# Sculpting a nanobody against a bacterial EthD domain protein

The target was a bacterial EthD domain-containing protein. The modelled site combined a helical patch, neighbouring loops and a short stretch of β-strand.

Target sequence: MTVIYNQPNDAAAFEAYYAATHVPLVGTGAKEIAFTRAELTRYVKNLDGSPAAFYRQAKLYFPNAEALKTGTGTAAFKAVGDDLPKFATGGLTALVGHLTSKP

Starting nanobody (VHH) sequence: QVQLVESGGGSVQAGGSLRLSCAASGVTTNILMLGWFRQAPGKQREFVAAIRWSDDTTYYADSVKGRFTITRDNAKNTMYLQMDSLKPEDTAVYYCNAWVLLPGGRYHRYWGQGTQVTVSS

The two are predicted to dock like this:
């Protein structure tokens, strides 16, 4: 599962809340949600050097589609979702994907 | 689209009370959260309070807990912020906002125009 954040009203306010509150909240819910890995990215710039089109990305990995469906239905996941509007002032897009490469 | 209109702002003495209203119109069926942010001059816009549309679960910033109460009237698509024990540091423009789910997996925020609250000592 991928969350792509748009540019916020205030990057410093976003980073302060994200680090102090949102990321710890995700960590508290990790066992119940049952994601196996999380990757957090802050975008620096577009490839052409212009200001980044997107601000940040978060990826939560699940062992399969059933685990994702179960995890996203949990109270812990709902609490993480409720926290998003407190700091994601530019909005976001949430996506579900499959890894297409195999062993 | 949802449209948001705030009202109820004004000036009061410290220790006083105000009640803000936010009327939601247009498309309101995709609202996930309604809430309030505020911005004082020269400061960052900050979260104040929110209410979950589906079950009225409420959230408050630590700076306002115990003094502010968010409620809503589903019949009128109106959200309220009761502000008691007001302090000069509560002086700000207060913005109503809606967090909505749009087609394409997009979570979007709509803002009202803002209403001024001024608290004098």
């Amino acid at each position: 599962m991928t969350v792509i954040y748009n540019q916020p009203n205030d990057a410093a306010a976003f980073e302060a809340y994200y680090a102090a509150t949102h990321v710890p909240l995700v960590g508290t819910g990790a066992k119940e949600i049952a994601f196996t890995r999380a990757e957090l990215t802050r975008y620096v710039k577009n490839l052409d050097g212009s200001p980044a089109a997107f601000y940040r990305q978060a990826k939560l990995y699940f062992p399969n589609a059933e685990a994702l469906k179960t995890g996203t239905g949990t109270a812990a996941f709902k609490a993480v979702g409720d926290d998003l509007p407190k700091f994601a002032t530019g909005g976001l897009t949430a996506l579900v994907g499959h890894l297409t490469s195999k062993p | 689209q949802v449209q948001l209109v705030e009202s109820g702002g004004g000036s009061v003495q410290a220790g006083g009370s105000l009640r803000l209203s936010c009327a939601a119109s247009g498309v309101t069926t995709n609202i996930l959260m309604l809430g309030w942010f505020r911005q004082a001059p020269g400061k960052q816009r900050e979260f104040v309070a929110a209410i979950r549309w589906s079950d009225d679960t409420t959230y408050y910033a630590d700076s306002v807990k115990g003094r502010f109460t968010i409620t809503r009237d589903n019949a009128k698509n109106t959200m309220y912020l009761q502000m008691d024990s007001l302090k000069p540091e509560d002086t700000a423009v207060y913005y109503c906002n809606a967090w909505v789910l749009l087609p394409g997996g997009r979570y979007h925020r709509y803002w009202g125009q803002g209403t001024q609250v001024t608290v004098s000592s």

Residues are numbered sequentially along each chain, not by an antibody scheme. Nothing was measured in a lab: every structure and outcome was a computed prediction. Each variant was built on and compared with the best design so far, called the reference, which at first was the starting nanobody.

## 1. p.Tyr107Phe

Tyr107, in the binder's CDR3, made a backbone-to-backbone hydrogen bond with target Leu92 and rested against Leu92 and Ala94. The predicted effect of p.Tyr107Phe on binding was neutral. Phenylalanine kept all these contacts, suggesting that the hydroxyl contributed little. The reference retained tyrosine.

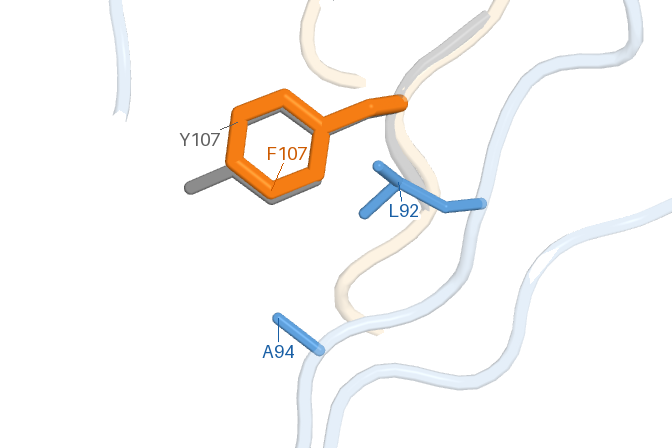
The p.Tyr107Phe substitution, with the old side chain in gray, the new one in orange, and target Leu92 and Ala94 in blue. Only one of the repeated predictions is pictured each time, with dashes for its possible hydrogen bonds; the text counts only contacts that most of the models share.

## 2. p.Tyr107Arg

Here the same ring, lying against target Leu92 and Ala94, gave way to a long, positive side chain. Carrying p.Tyr107Arg, the binder formed a modelled interaction that roughly matched that of the reference, which stayed in place. Arginine kept both Leu92 contacts but lost Ala94, while binder Arg106 settled against target Thr93, possibly compensating.

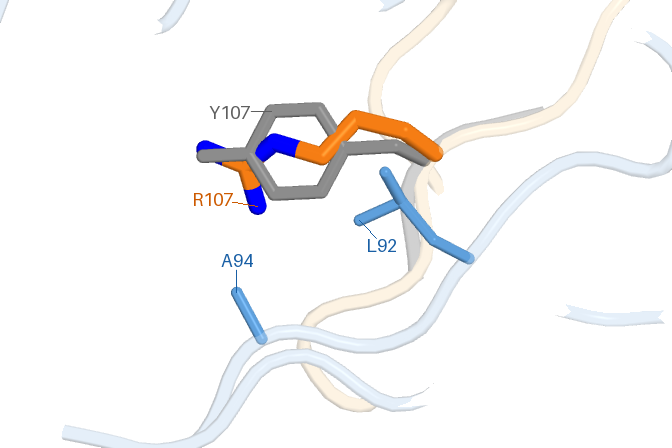
The p.Tyr107Arg substitution beside target Leu92 and Ala94.

## 3. p.Asp55Glu

Binder Asp55, in CDR2, had no lasting contact with the target. Against the reference, p.Asp55Glu likely tied on predicted binding and was not kept. The longer glutamate formed a salt bridge with target Lys78, and binder Arg52 gained packing against target Asp82. Surface salt bridges often barely repay the cost of shedding water, which may explain the tie.

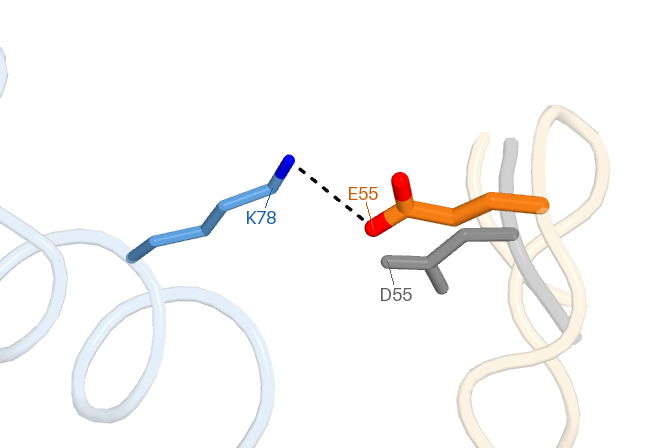
The p.Asp55Glu substitution with target Lys78.

## 4. p.Gly105Ala

Gly105 in CDR3 hydrogen-bonded through its backbone to that of target Ala94. Adding a methyl group with p.Gly105Ala had a neutral effect on computed binding. The hydrogen bond survived and nothing new formed, so the methyl appeared to be tolerated without helping. Glycine stayed.

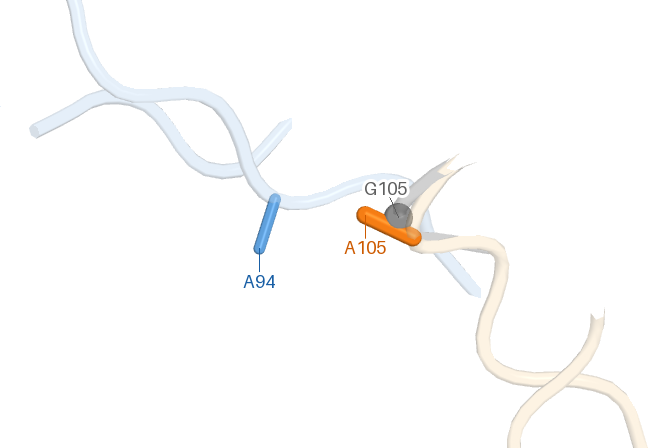
The p.Gly105Ala substitution next to target Ala94.

## 5. p.Tyr107Asp

This variant put a short acid in place of the CDR3 ring that lay on target Leu92 and Ala94. With p.Tyr107Asp, the predicted interaction was far weaker than that of the reference. The binder could not be placed reliably, leaving its contacts unknown. Aspartate is plausibly too short and polar to cover this nonpolar patch, whereas arginine has a long hydrocarbon stem.

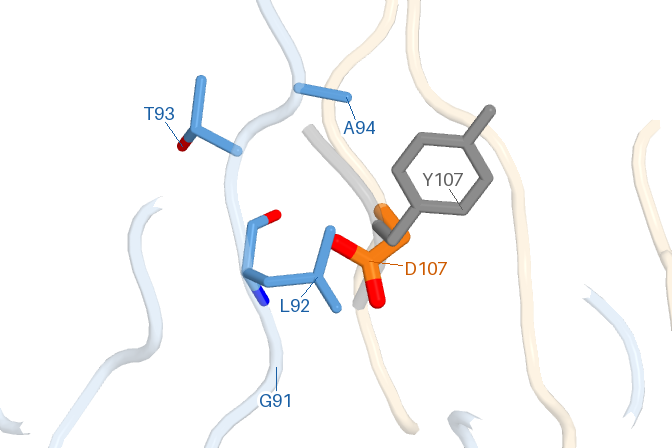
The p.Tyr107Asp variant laid onto the earlier design's pose, with target Gly91, Leu92, Thr93 and Ala94.

## 6. p.Trp99Phe

The bulky Trp99 of CDR3 pressed against target Leu84, Pro85, Gly91 and Leu92. Against the reference, p.Trp99Phe likely won on predicted binding, and the variant became the new reference. Phenylalanine kept the two leucines and the proline but no longer reached Gly91. No added contact explained the gain; perhaps the smaller, wholly nonpolar ring fitted more comfortably between helix and strand.

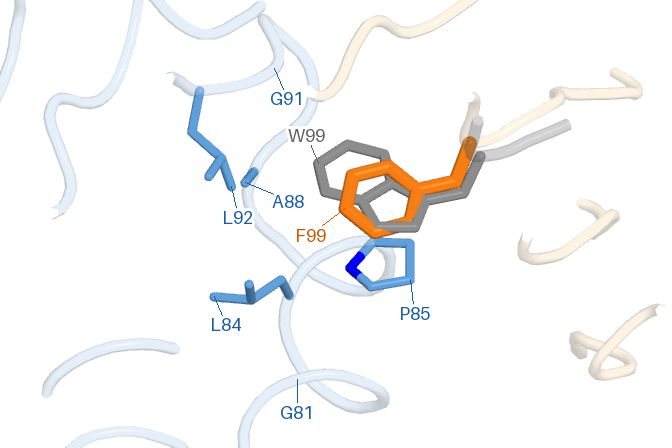
The p.Trp99Phe substitution among target residues including Leu84, Pro85, Gly91 and Leu92.

## 7. p.Gly105Phe

Binder Gly105, the backbone partner of target Ala94, next received a large aromatic side chain. The predicted effect of p.Gly105Phe on binding was strongly negative, and no trustworthy binding arrangement emerged. Since alanine had been tolerated earlier, bulk was the likely problem: a ring might crowd the loop or disturb its pairing with the target strand.

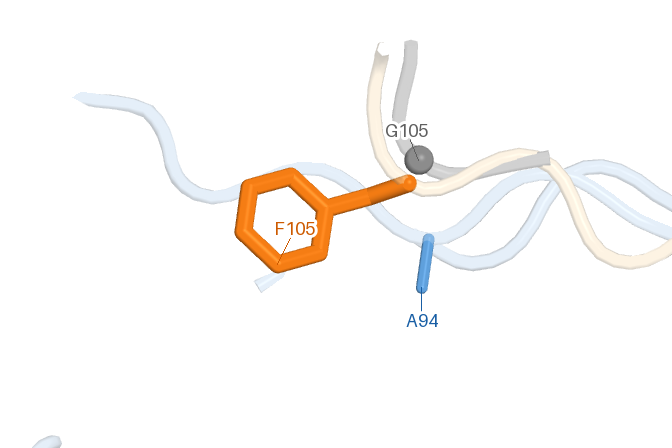
The p.Gly105Phe substitution with target Ala94.

## 8. p.Arg106Ser

Arg106 in CDR3 only grazed target Leu92 and Thr93. Carrying p.Arg106Ser, the binder was expected to interact far more weakly than the reference, and its position on the target became uncertain. Such light contacts did not account for so large a loss. Arginine may have supported the loop's shape or supplied useful positive charge.

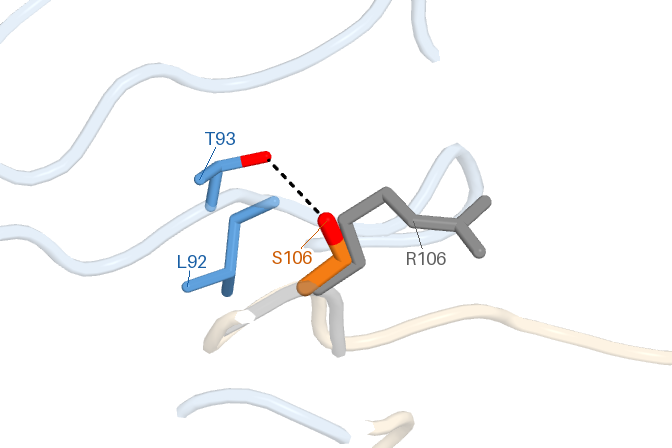
The p.Arg106Ser substitution near target Leu92 and Thr93.

## 9. p.Gly104Glu

Gly104, also in CDR3, made only glancing contact with target Thr93. Against the reference, p.Gly104Glu likely lost on computed binding. Glutamate brushed Thr93 just as lightly, so the contacts offered no explanation. The added negative charge was one possible cause.

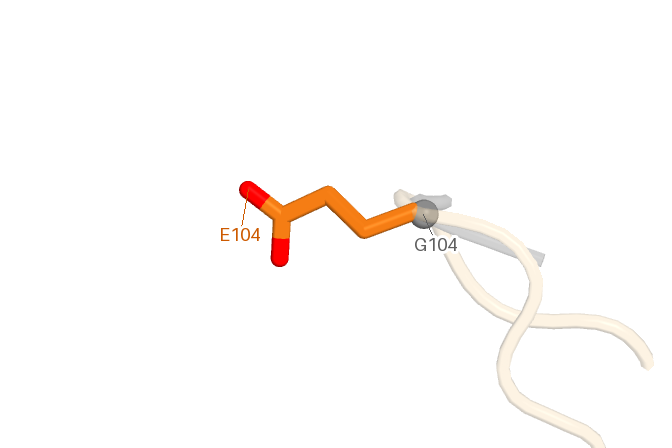
The p.Gly104Glu substitution, with no target residue close enough to draw.

## 10. p.Gly104His

The same binder glycine, on the fringe of target Thr93, was then changed to histidine. The modelled effect of p.Gly104His on binding was neutral, and the reference kept glycine. Contact with Thr93 remained marginal. Because a sizeable, mostly uncharged side chain was accepted, glutamate's penalty probably came more from charge than from bulk or lost flexibility.

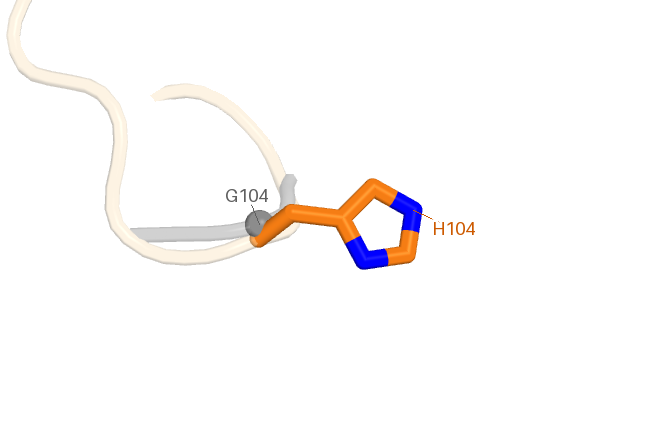
The p.Gly104His substitution, with no target residue within drawing range.

## 11. p.Arg109His

In the reference, CDR3's Arg109 hydrogen-bonded to the backbones of target Pro85 and Ala88 and lay against Pro85, Thr89 and Gly91. With p.Arg109His, the predicted interaction about matched that of the reference.

Histidine kept the Ala88 bond and the packing against Pro85 and Thr89. Elsewhere, binder Phe37 lost contact with target Thr89, and binder Phe99 with target Leu92. These losses apparently cost little, but arginine stayed.

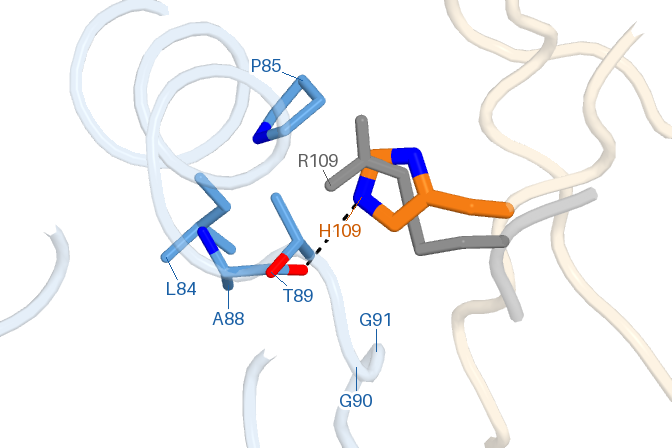
The p.Arg109His substitution among target residues including Pro85, Ala88, Thr89 and Gly91.

## 12. p.Arg109Phe

Binder Arg109, with its bonds to target Pro85 and Ala88, was next replaced by a side chain that could make neither. Against the reference, p.Arg109Phe likely tied on predicted binding and was not adopted. The ring rested on target Pro85, Ala88 and Thr89, while binder Phe99 again lost target Leu92. All three residues tried here covered Pro85 and Thr89, suggesting that this packing mattered more than charge or hydrogen bonds.

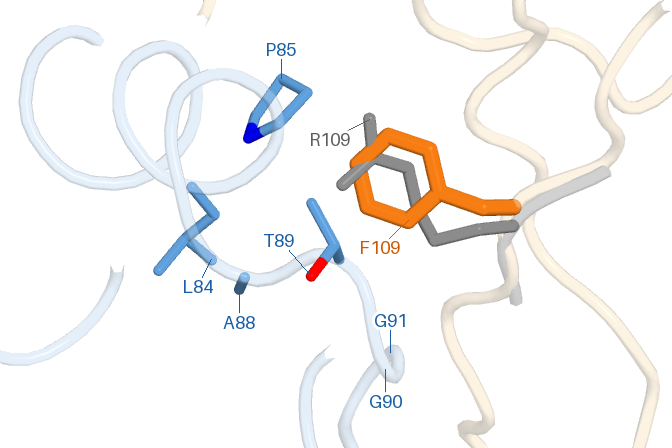
The p.Arg109Phe substitution among target residues including Pro85, Ala88 and Thr89.

## 13. p.Tyr107Ile

Binder Tyr107, still lying on target Leu92 and Ala94, was exchanged for a branched aliphatic residue. The computed effect of p.Tyr107Ile on binding was strongly negative. Isoleucine kept both Leu92 contacts but lost Ala94, and binder Met33 lost target Asp82.

Arginine had given up Ala94 without penalty, so that loss alone was a poor explanation. Shape may have mattered: tyrosine, phenylalanine and arginine all reach far and end in flat groups, whereas isoleucine and aspartate are shorter.

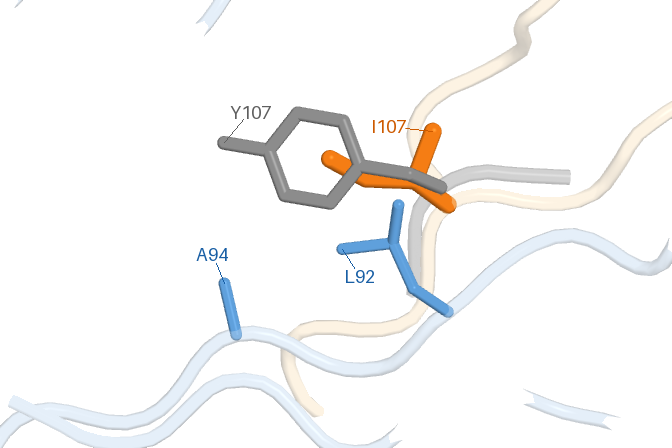
The p.Tyr107Ile substitution beside target Leu92 and Ala94.

## 14. p.Tyr59Lys

Tyr59 in CDR2 hydrogen-bonded to target Asp82 and nestled against Asp82 and Lys86. Carrying p.Tyr59Lys, the binder had a far weaker predicted interaction than the reference, with no dependable placement on the target. Although lysine could in principle pair with Asp82, it probably sacrificed the ring's packing and brought a like charge near Lys86.

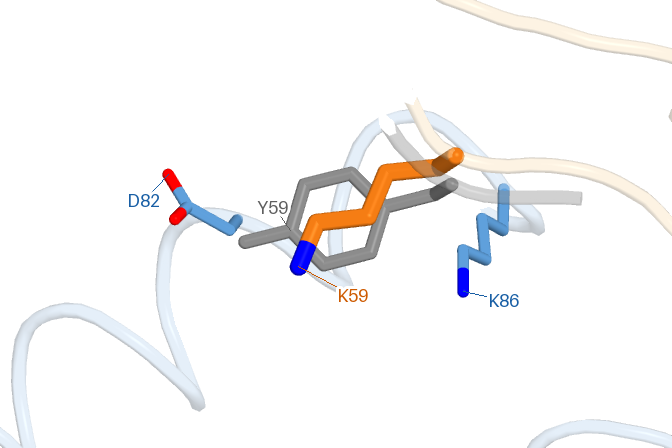
The p.Tyr59Lys substitution with target Asp82 and Lys86.

## 15. p.Met33Phe

Met33 in CDR1 lay against target Asp82 and Pro85. Against the reference, p.Met33Phe likely won on predicted binding, and it joined Phe99 in the new reference. Phenylalanine touched the same two residues. Three packing contacts disappeared elsewhere: binder Arg52 with target Lys78, binder Phe99 with target Leu92, and binder Tyr107 with target Ala94.

The gain may therefore have come from quality of fit. Aromatic rings pack well against proline, and phenylalanine has less flexibility to lose on binding than methionine.

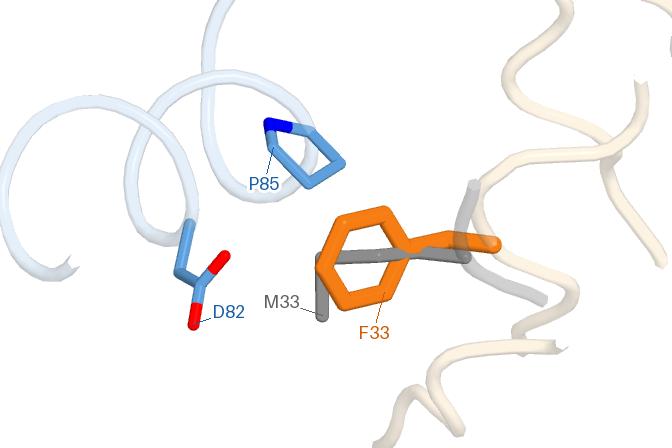
The p.Met33Phe substitution beside target Asp82 and Pro85.

## 16. p.Thr29Ser

Thr29 in CDR1 made no consistent contact with the target. The predicted effect of p.Thr29Ser on binding was neutral, so threonine stayed. Serine made no steady contact either, and the missing methyl presumably lay too far from the interface to matter.

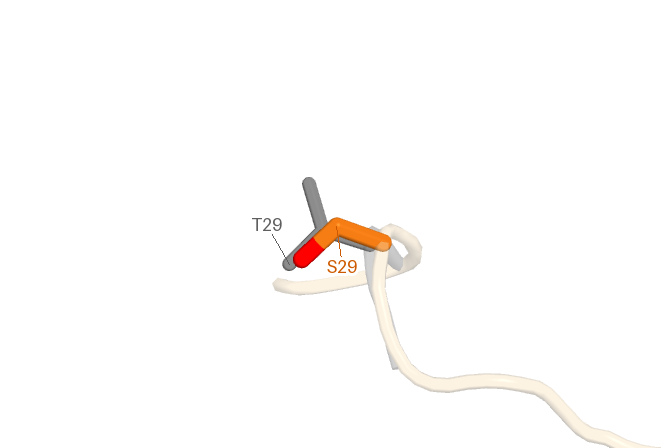
The p.Thr29Ser substitution, with no target residue near enough to show.

## The best design

The best design carried p.Met33Phe + p.Trp99Phe. Its predicted binding was far better than that of the starting nanobody, and its interface was modelled with confidence.

Final sequence: QVQLVESGGGSVQAGGSLRLSCAASGVTTNILFLGWFRQAPGKQREFVAAIRWSDDTTYYADSVKGRFTITRDNAKNTMYLQMDSLKPEDTAVYYCNAFVLLPGGRYHRYWGQGTQVTVSS

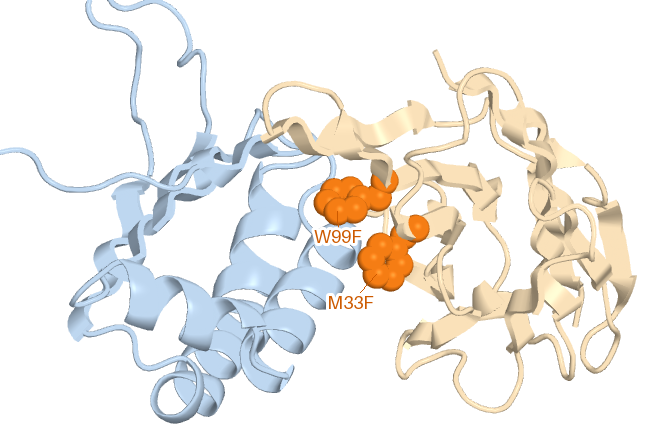
The whole final complex, with the target in pale blue, the binder in pale orange, and the side chains from p.Met33Phe + p.Trp99Phe as orange spheres.

## What this target wants from a binder

The predictions favored phenylalanine at binder positions 33 and 99, both against target Pro85. Around them, binder Tyr59 hydrogen-bonded to target Asp82, and binder Arg52 formed a salt bridge with the same acid. Framework residues Phe37, Phe47 and Trp111 between them covered target Lys86 and Thr89, while binder Gln44 touched target Asp10 and Ala13. Arg52 and the framework were never varied, so their importance went untested.

Along the target strand, the favored designs paired the backbones of binder positions 105 and 107 with Ala94 and Leu92. The models preferred a small residue at 105, arginine over serine at 106, and tyrosine, phenylalanine or arginine at 107. Position 109 accepted arginine, histidine or phenylalanine, each covering target Pro85 and Thr89.

On the binder, the predictions argued against acids at 104 and 107, isoleucine at 107, a bulky ring at 105 and lysine at 59. An extra salt bridge from position 55 brought no clear benefit. Both predicted gains came from changing the shape of a hydrophobic side chain that already touched target Pro85.